An antibody Fv against a bacteriocin immunity protein

The target was a bacteriocin immunity protein from Liquorilactobacillus: MKWYSGGKERGDEAIKIIEELLVELKSNVDNEPLENILLSYKNEIMSKSYSIPLLFNRMNLEISKTIRNHGIKLSDVESKKLKELMNLSNIRYGY

The starting Fv, numbered sequentially along each chain, was: VH: QVQLVQSGAEVKKPGASVKVSCKASGYTFTDQPIVWVRQAPGQGLEWMGDLTYYKDKKFYSENFKGRVTMTRDTSTSTVYMELSSLRSEDTAVYYCARDSEYTPGLAHWGQGTLVTVSS VL: DIQMTQSPSSLSASVGDRVTITCQASQDIIGFLSWYQQKPGKAPKLLIYYASYLADGVPSRFSGSGSGQDYTLTISSLQPEDFATYYCLQSYSLSLTFGQGTKLEIK

Folding the sequences together gives this model.
């Protein structure tokens, strides 16, 4: 389980993963609805107007609904990166 | 309020096909997939597949090995599930279900359609 | 496919008891687990989504918890109408998987 010293590091990691995902997803036009959601959340994370944990839970729910509603099939690489992104909601404070 | 109303019970012989309908009504502002789930007598729930409204994408459980086909008629807001080459173990209640508009989870279920396959 | 192992298969309890039912996934499902209640002759009813969110109209005695591979449904004080079969469902992958169910019977 990763540990972060604050919301800035979690937000920066999310932006990085989203950017990598957007590069991978562009090769398939069927991914456009997911690309749009990811870009929207990237922009919201960059604006930093409220709690990161609340934002990540909302993002994870919307990603899941987008994938299912549009029948998006991801490659193994894309699936792994998406799992890394969604797991940011479960970051715990450690000692 | 979303309602899913399914076609009536059917009795079929082995080797036949069955086509179950699921008519959606109520809230119309969402593009939600329809999920098909079956339940054999005394058994658990088994996912069969999804039909999305987006580009008519279909995802079928491998357990049915190409025996299932899902289609829709947008003019009547009805989806269909067809199961071919029926066997006695296909005797089950067949449900259609969908997510709510805003949250994941199968919030809306049809009443179920009993399909009996008997020799 | 993601396997879901639900336990126990059946459970006897009295009105007022605290009941727990568990589901274990074969891999991390990131909380994309829902719980359903089913009574004989009826369609399943959604109780919990995203591991811990209570569905509309579901009594607060129902709660869900868990993360990763391990998830729990709790009924804090069992009522007569709660005797039913309970199922978990993972929705992390496009291939949905139900647990095998837990039949909750009156003692």
């Amino acid at each position: 389980m990763k540990w972060y010293s604050g919301g800035k590091e979690r937000g920066d990691e999310a932006i990085k993963i989203i950017e990598e995902l957007l590069v991978e997803l562009k090769s398939n036009v069927d991914n456009e609805p997911l690309e749009n959601i990811l870009l929207s959340y990237k922009n919201e994370i960059m604006s930093k107007s409220y709690s990161i944990p609340l934002l990540f839970n909302r993002m994870n729910l919307e990603i899941s609904k987008t994938i299912r509603n549009h029948g998006i099939k991801l490659s193994d690489v894309e699936s792994k990166k998406l799992k890394e992104l969604m797991n940011l909601s479960n970051i715990r404070y450690g000692y | 309020q979303v309602q899913l109303v399914q076609s009536g019970a059917e009795v079929k012989k082995p080797g036949a096909s069955v086509k179950v309908s699921c008519k959606a009504s109520g809230y119309t502002f969402t593009d939600q997939p329809i999920v098909w789930v079956r339940q054999a007598p005394g058994q658990g729930l088994e996912w069969m597949g999804d039909l999305t409204y987006y580009k008519d994408k279909k995802f079928y459980s491998e357990n049915f090995k190409g025996r299932v086909t899902m289609t829709r008629d947008t003019s009547t807001s009805t989806v269909y599930m067809e199961l071919s080459s029926l066997r006695s173990e296909d005797t089950a209640v067949y449900y259609c279900a969908r997510d709510s508009e805003y949250t994941p989870g199968l919030a809306h279920w049809g009443q179920g359609t009993l399909v009996t396959v008997s020799s | 496919d993601i396997q879901m192992t639900q336990s126990p298969s059946s459970l006897s309890a009295s009105v007022g008891d605290r009941v727990t039912i568990t589901c274990q996934a074969s891999q991390d499902i990131i909380g994309f687990l829902s719980w359903y209640q089913q009574k004989p002759g009826k369609a399943p009813k959604l109780l919990i989504y995203y591991a811990s969110y209570l569905a509309d109209g579901v009594p607060s005695r129902f709660s869900g918890s868990g993360s990763g591979q391990d998830y729990t449904l709790t009924i804090s004080s069992l009522q007569p109408e709660d005797f039913a079969t309970y199922y978990c469902l993972q929705s992390y992958s496009l291939s949905l998987t139900f647990g095998q169910g837990t039949k909750l019977e009156i003692k």

Every structure and binding effect described here was predicted by computation, not measured.

We began with heavy-chain K55R and light-chain Y92F and L94Y. K55 had formed a salt bridge with target D30, Y92 lay against target K83 and M86, and L94 met target R68 and K73. Set against the incumbent, the variant's predicted binding was far inferior. The pose shifted, and these positions lost D30, M86 and R68.

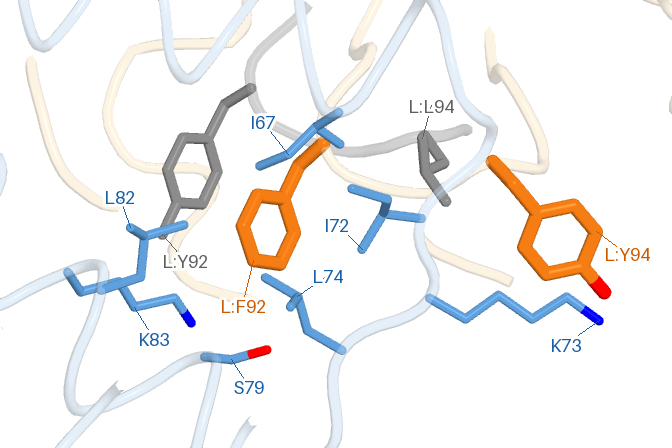
Light-chain L94Y and Y92F near target K73, S79 and K83, with old side chains gray, new ones orange and target residues blue. These views use one predicted model apiece and draw its polar contacts as dashes; the discussion ignores those that don't recur across predictions.

The next step took light-chain Y92F alone, at the position touching target K83 and M86. It weakened predicted binding. F92 kept only K83, suggesting that the tyrosine's hydroxyl helped seat the ring.

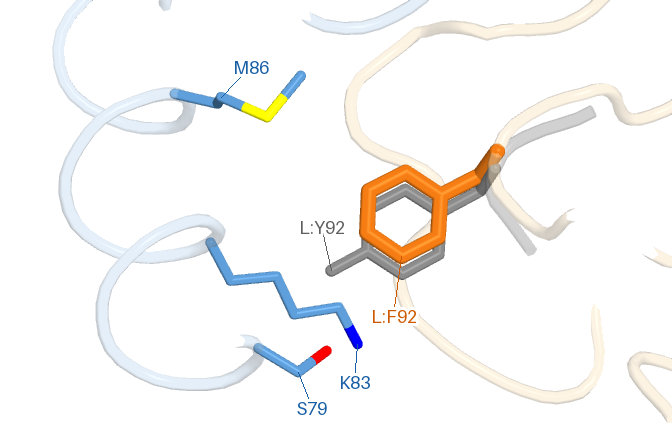
Light-chain Y92F with target S79, K83 and M86.

Heavy-chain L106F changed a CDR-H3 residue with no lasting target contact. Judged against the incumbent, it conferred greatly diminished predicted binding. No reliable pose emerged; perhaps the larger ring disturbed the loop's support.

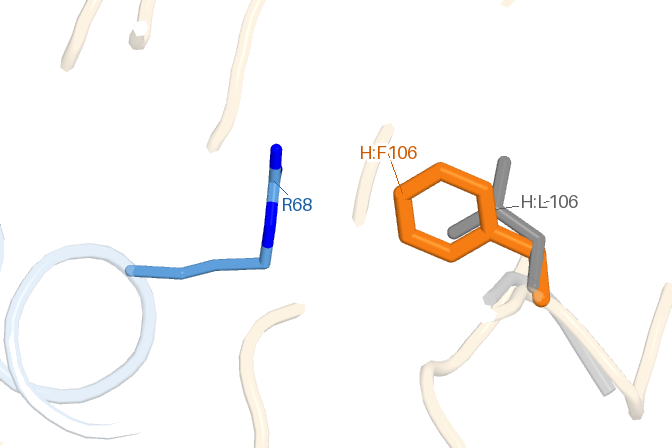
Heavy-chain L106F with target R68.

Then came heavy-chain T103S and P104V with light-chain L96H, whose original residues grazed target K65 and touched L61 and R68, respectively. The variant was a weaker predicted binder. S103 gained a backbone hydrogen bond to K65, V104 met target S64 and K65, and H96 hydrogen-bonded to R68. But light-chain S93 lost its backbone bond to R68, so the new bonds may have come at a price.

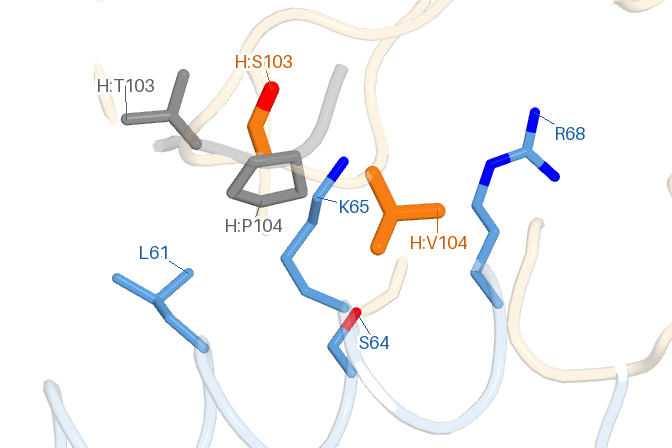
Heavy-chain P104V and T103S with target L61, S64, K65 and R68.

Heavy-chain K55R next joined light-chain L94Y and L96H, altering the salt bridge to target D30 and two leucines against target R68. Predicted binding was inferior to the incumbent's. R55 kept the bridge and H96 hydrogen-bonded to R68, but Y94 touched only target K73. Its lost backbone bond to R68 was one possible cost.

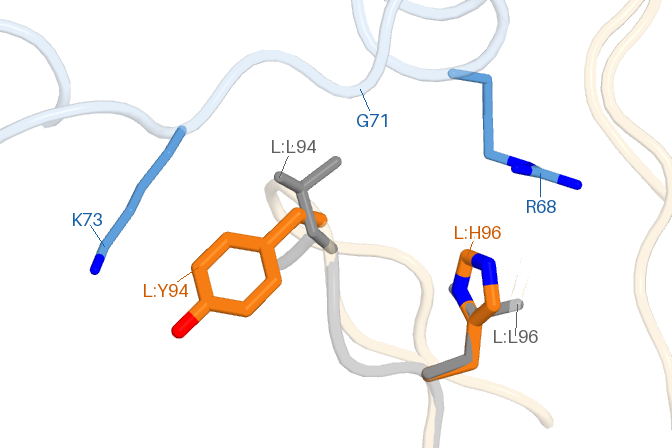
Light-chain L94Y and L96H with target R68, G71 and K73, the old binder overlaid on the new pose.

Heavy-chain P104E replaced the CDR-H3 proline resting on target L61. It sharply weakened predicted binding, leaving no dependable pose. A carboxylate was probably a poor neighbor for that hydrophobic leucine.

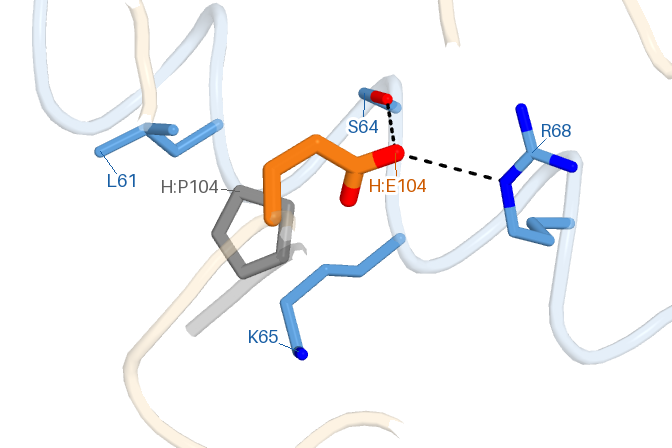
Heavy-chain P104E with target L61, S64, K65 and R68.

Light-chain I30V trimmed a CDR-L1 side chain lying against target K83 and M86. Judged against the incumbent, it conferred improved predicted binding, and we carried it forward. V30 kept both partners. The contacts did not explain the gain, though the smaller side chain may have fitted more easily.

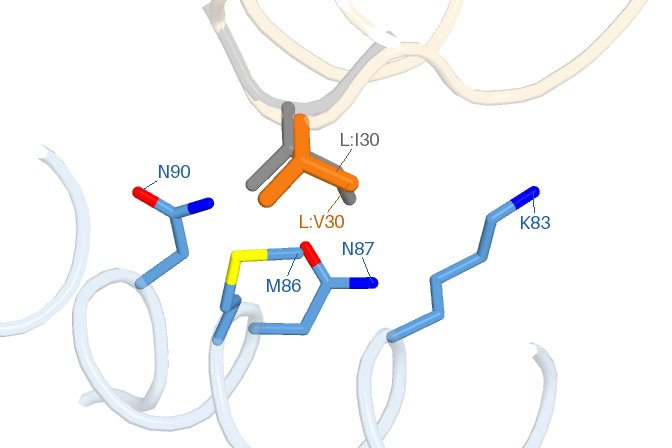
Light-chain I30V with target K83, M86, N87 and N90.

On that background came heavy-chain T52V, K55R and P104V, at positions touching target N69, D30 and L61, respectively. The variant was a stronger predicted binder and became the incumbent. V52 settled against target H70 and G71, while R55 and V104 kept their partners. Heavy-chain K57 gained a hydrogen bond to the G71 backbone, and light-chain S91 a backbone bond to target R68. CDR-H2 may have fitted more snugly, but no single mutation could take the credit.

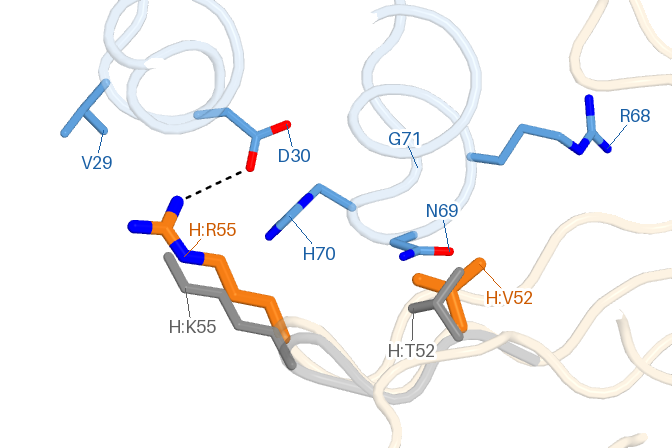
Heavy-chain T52V and K55R with target D30, N69, H70 and G71.

We then tried light-chain D28H, F32H and Y92D. D28 had hydrogen-bonded to target K83 and N87, F32 covered target N60, S64 and M86, and Y92 touched K83 and M86. Against the incumbent, predicted binding was inferior. H32 hydrogen-bonded to S64 and D92 formed a salt bridge with K83, but H28 lost N87 and D92 lost M86. Polar bonds apparently did not make up for aromatic packing.

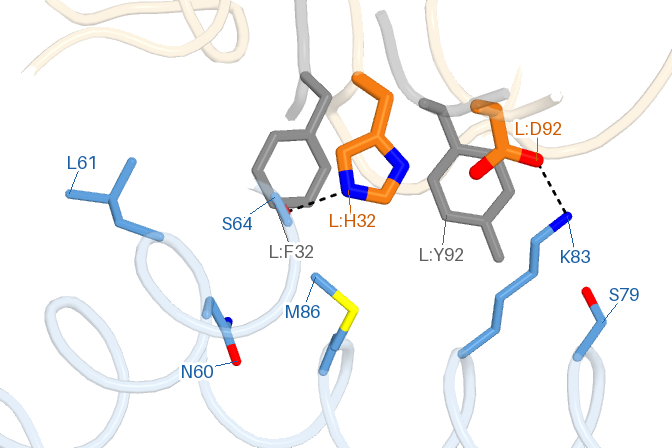
Light-chain F32H and Y92D with target N60, S64, K83 and M86.

Heavy-chain Y54S and R55S came with light-chain Y50H. Y54 had leaned on target H70, R55 paired with target D30, and Y50 touched target N57 and L61 while hydrogen-bonding to N60. The mutations greatly weakened predicted binding. No trustworthy pose remained, plausibly because several anchors changed at once.

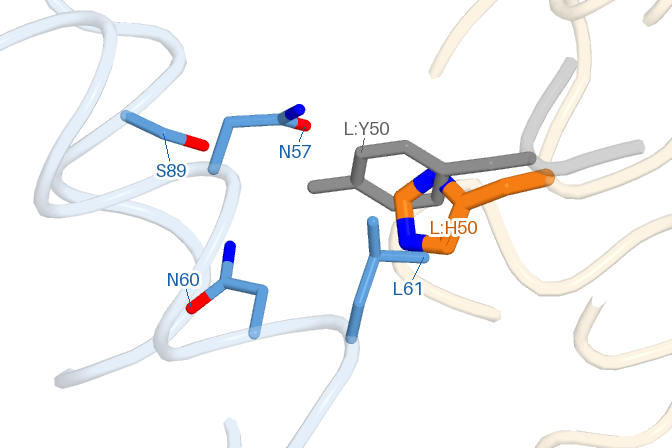
Light-chain Y50H with target N57, N60 and L61.

Light-chain L94Y was then tested alone, where the CDR-L3 leucine touched target G71 and made a backbone bond to target R68. It conferred diminished predicted binding. Y94 hydrogen-bonded to target K73 and gave up both earlier partners. The bulky ring seemed to draw this position away from R68, as in the earlier combinations.

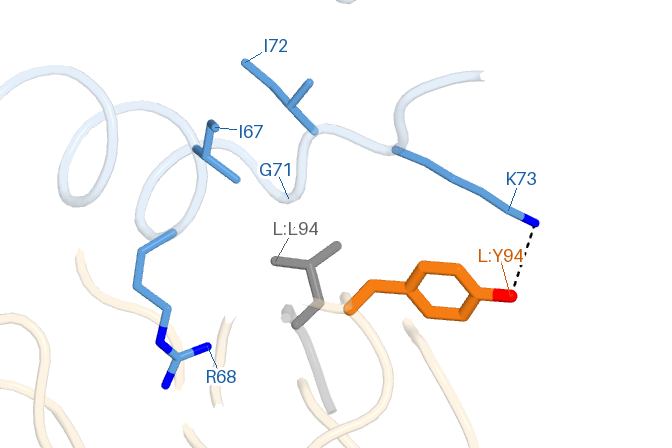
Light-chain L94Y with target R68, G71 and K73.

Heavy-chain Y54T replaced the CDR-H2 ring resting on target H70. Beside the incumbent, this variant was a weaker predicted binder. T54 only grazed target N69 and H70, probably being too short to cover the histidine.

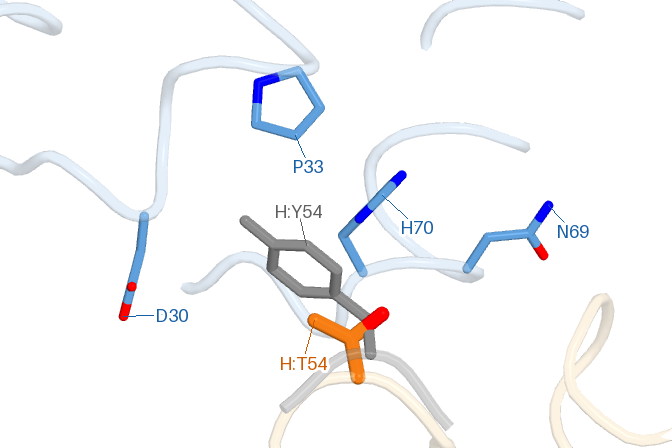
Heavy-chain Y54T with target N69 and H70.

Heavy-chain K57R changed a lysine that paired with target D30 and hydrogen-bonded to the backbone of target H70 and G71. Its predicted binding was inferior to the incumbent's. R57 preserved all those interactions, so the contacts offered no explanation.

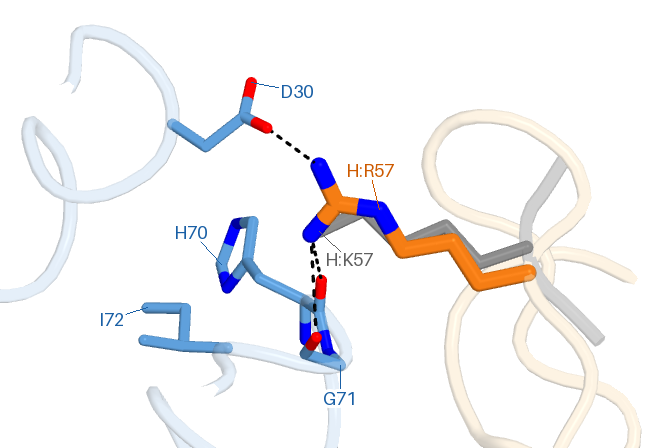
Heavy-chain K57R with target D30, H70 and G71.

Next were heavy-chain P33S and V104K with light-chain D28E. P33 had lain against target R68 and N69, V104 touched target L61, and D28 bonded to target K83 and N87. The combination severely weakened predicted binding and gave no reliable pose. A charge beside L61 was a suspect, as with P104E, but it was not tested alone here.

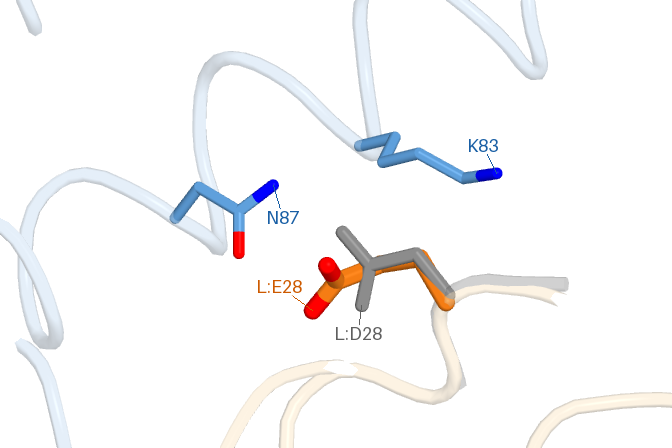
Light-chain D28E with target K83 and N87.

Heavy-chain Y54S, by itself, returned to the tyrosine against target H70. Judged against the incumbent, it conferred diminished predicted binding. S54 made no lasting target contact, and light-chain L94 lost its backbone bond to target R68. Like threonine, serine seemed to lack the reach.

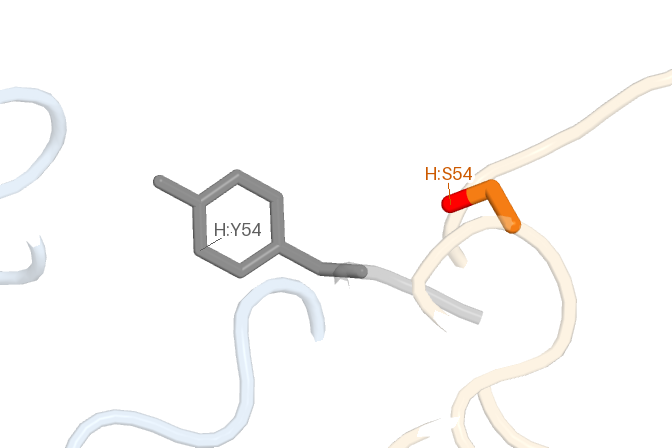
Heavy-chain Y54S, the old binder overlaid on the new pose, with no target residue near enough to draw.

Heavy-chain F59D was combined with light-chain Y50L and Y92F. F59 had covered target G71 and K73, Y50 met target N57, N60 and L61, and Y92 touched target K83 and M86. The variant was a much weaker predicted binder. D59 lost touch with the target, L50 kept L61 but could not hydrogen-bond to N60, and F92 again lost M86. These losses probably added up.

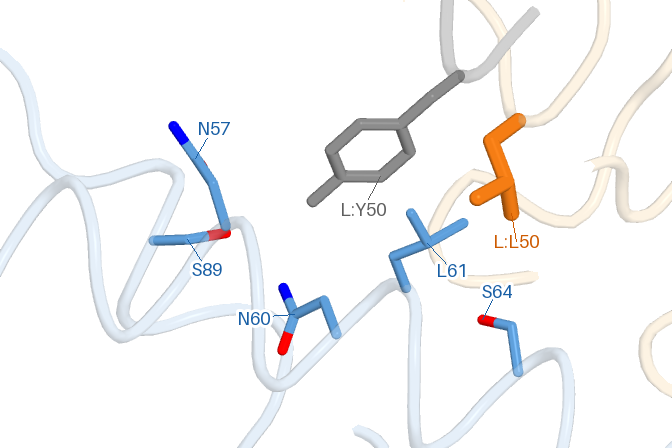
Light-chain Y50L with target N57, N60, L61 and S64.

Light-chain V30I, Y92F and L94Y altered two residues against target K83 and M86 and one meeting target R68 and G71. Set against the incumbent, predicted binding was inferior. I30 kept both partners, F92 kept only K83, and Y94 turned to target K73. The result fitted the single-mutation steps, which had favored valine, tyrosine and leucine at these positions.

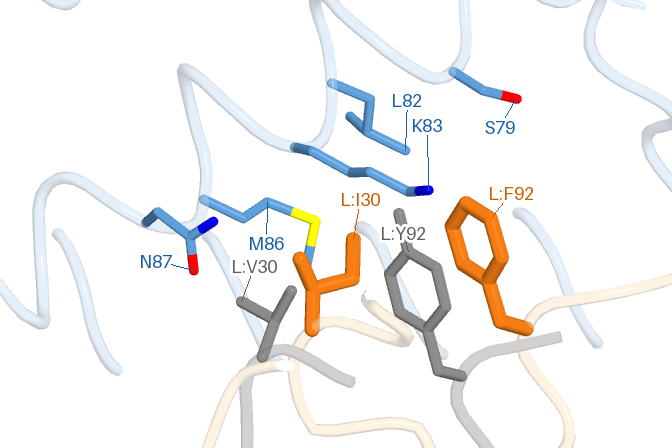
Light-chain V30I and Y92F with target K83 and M86.

The best design therefore carried light-chain I30V and heavy-chain T52V, K55R and P104V. It was predicted to bind far better than the start, with a confidently modelled interface: VH: QVQLVQSGAEVKKPGASVKVSCKASGYTFTDQPIVWVRQAPGQGLEWMGDLVYYRDKKFYSENFKGRVTMTRDTSTSTVYMELSSLRSEDTAVYYCARDSEYTVGLAHWGQGTLVTVSS VL: DIQMTQSPSSLSASVGDRVTITCQASQDIVGFLSWYQQKPGKAPKLLIYYASYLADGVPSRFSGSGSGQDYTLTISSLQPEDFATYYCLQSYSLSLTFGQGTKLEIK

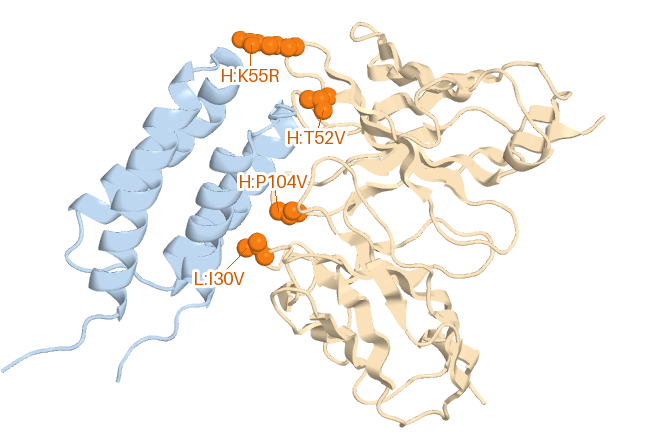
The final complex, target pale blue and binder pale orange, with side chains changed from the start as orange spheres.

So what did this target want? The predictions favored positive charge facing target D30, from heavy-chain R55 and K57, with lysine preferred at 57. Around target H70, G71 and K73 they favored heavy-chain V52 and the rings of Y54 and F59. Target K65 and R68 were held by salt bridges from heavy-chain D99 and D50, which were never varied, and R68 also by backbone bonds from light-chain S91, S93 and L94.

Along the target's helices, the predictions favored an uncharged, nonpolar heavy-chain 104 beside L61, light-chain Y50 bonding to N60, and light-chain V30, F32 and Y92 around M86, with light-chain D28 meeting K83 and N87. They disfavored charge at heavy-chain 104, short side chains at heavy-chain 54, phenylalanine at heavy-chain 106 or light-chain 92, and tyrosine at light-chain 94. A new hydrogen bond or salt bridge was not enough to raise predicted binding when existing packing or backbone bonds were lost with it.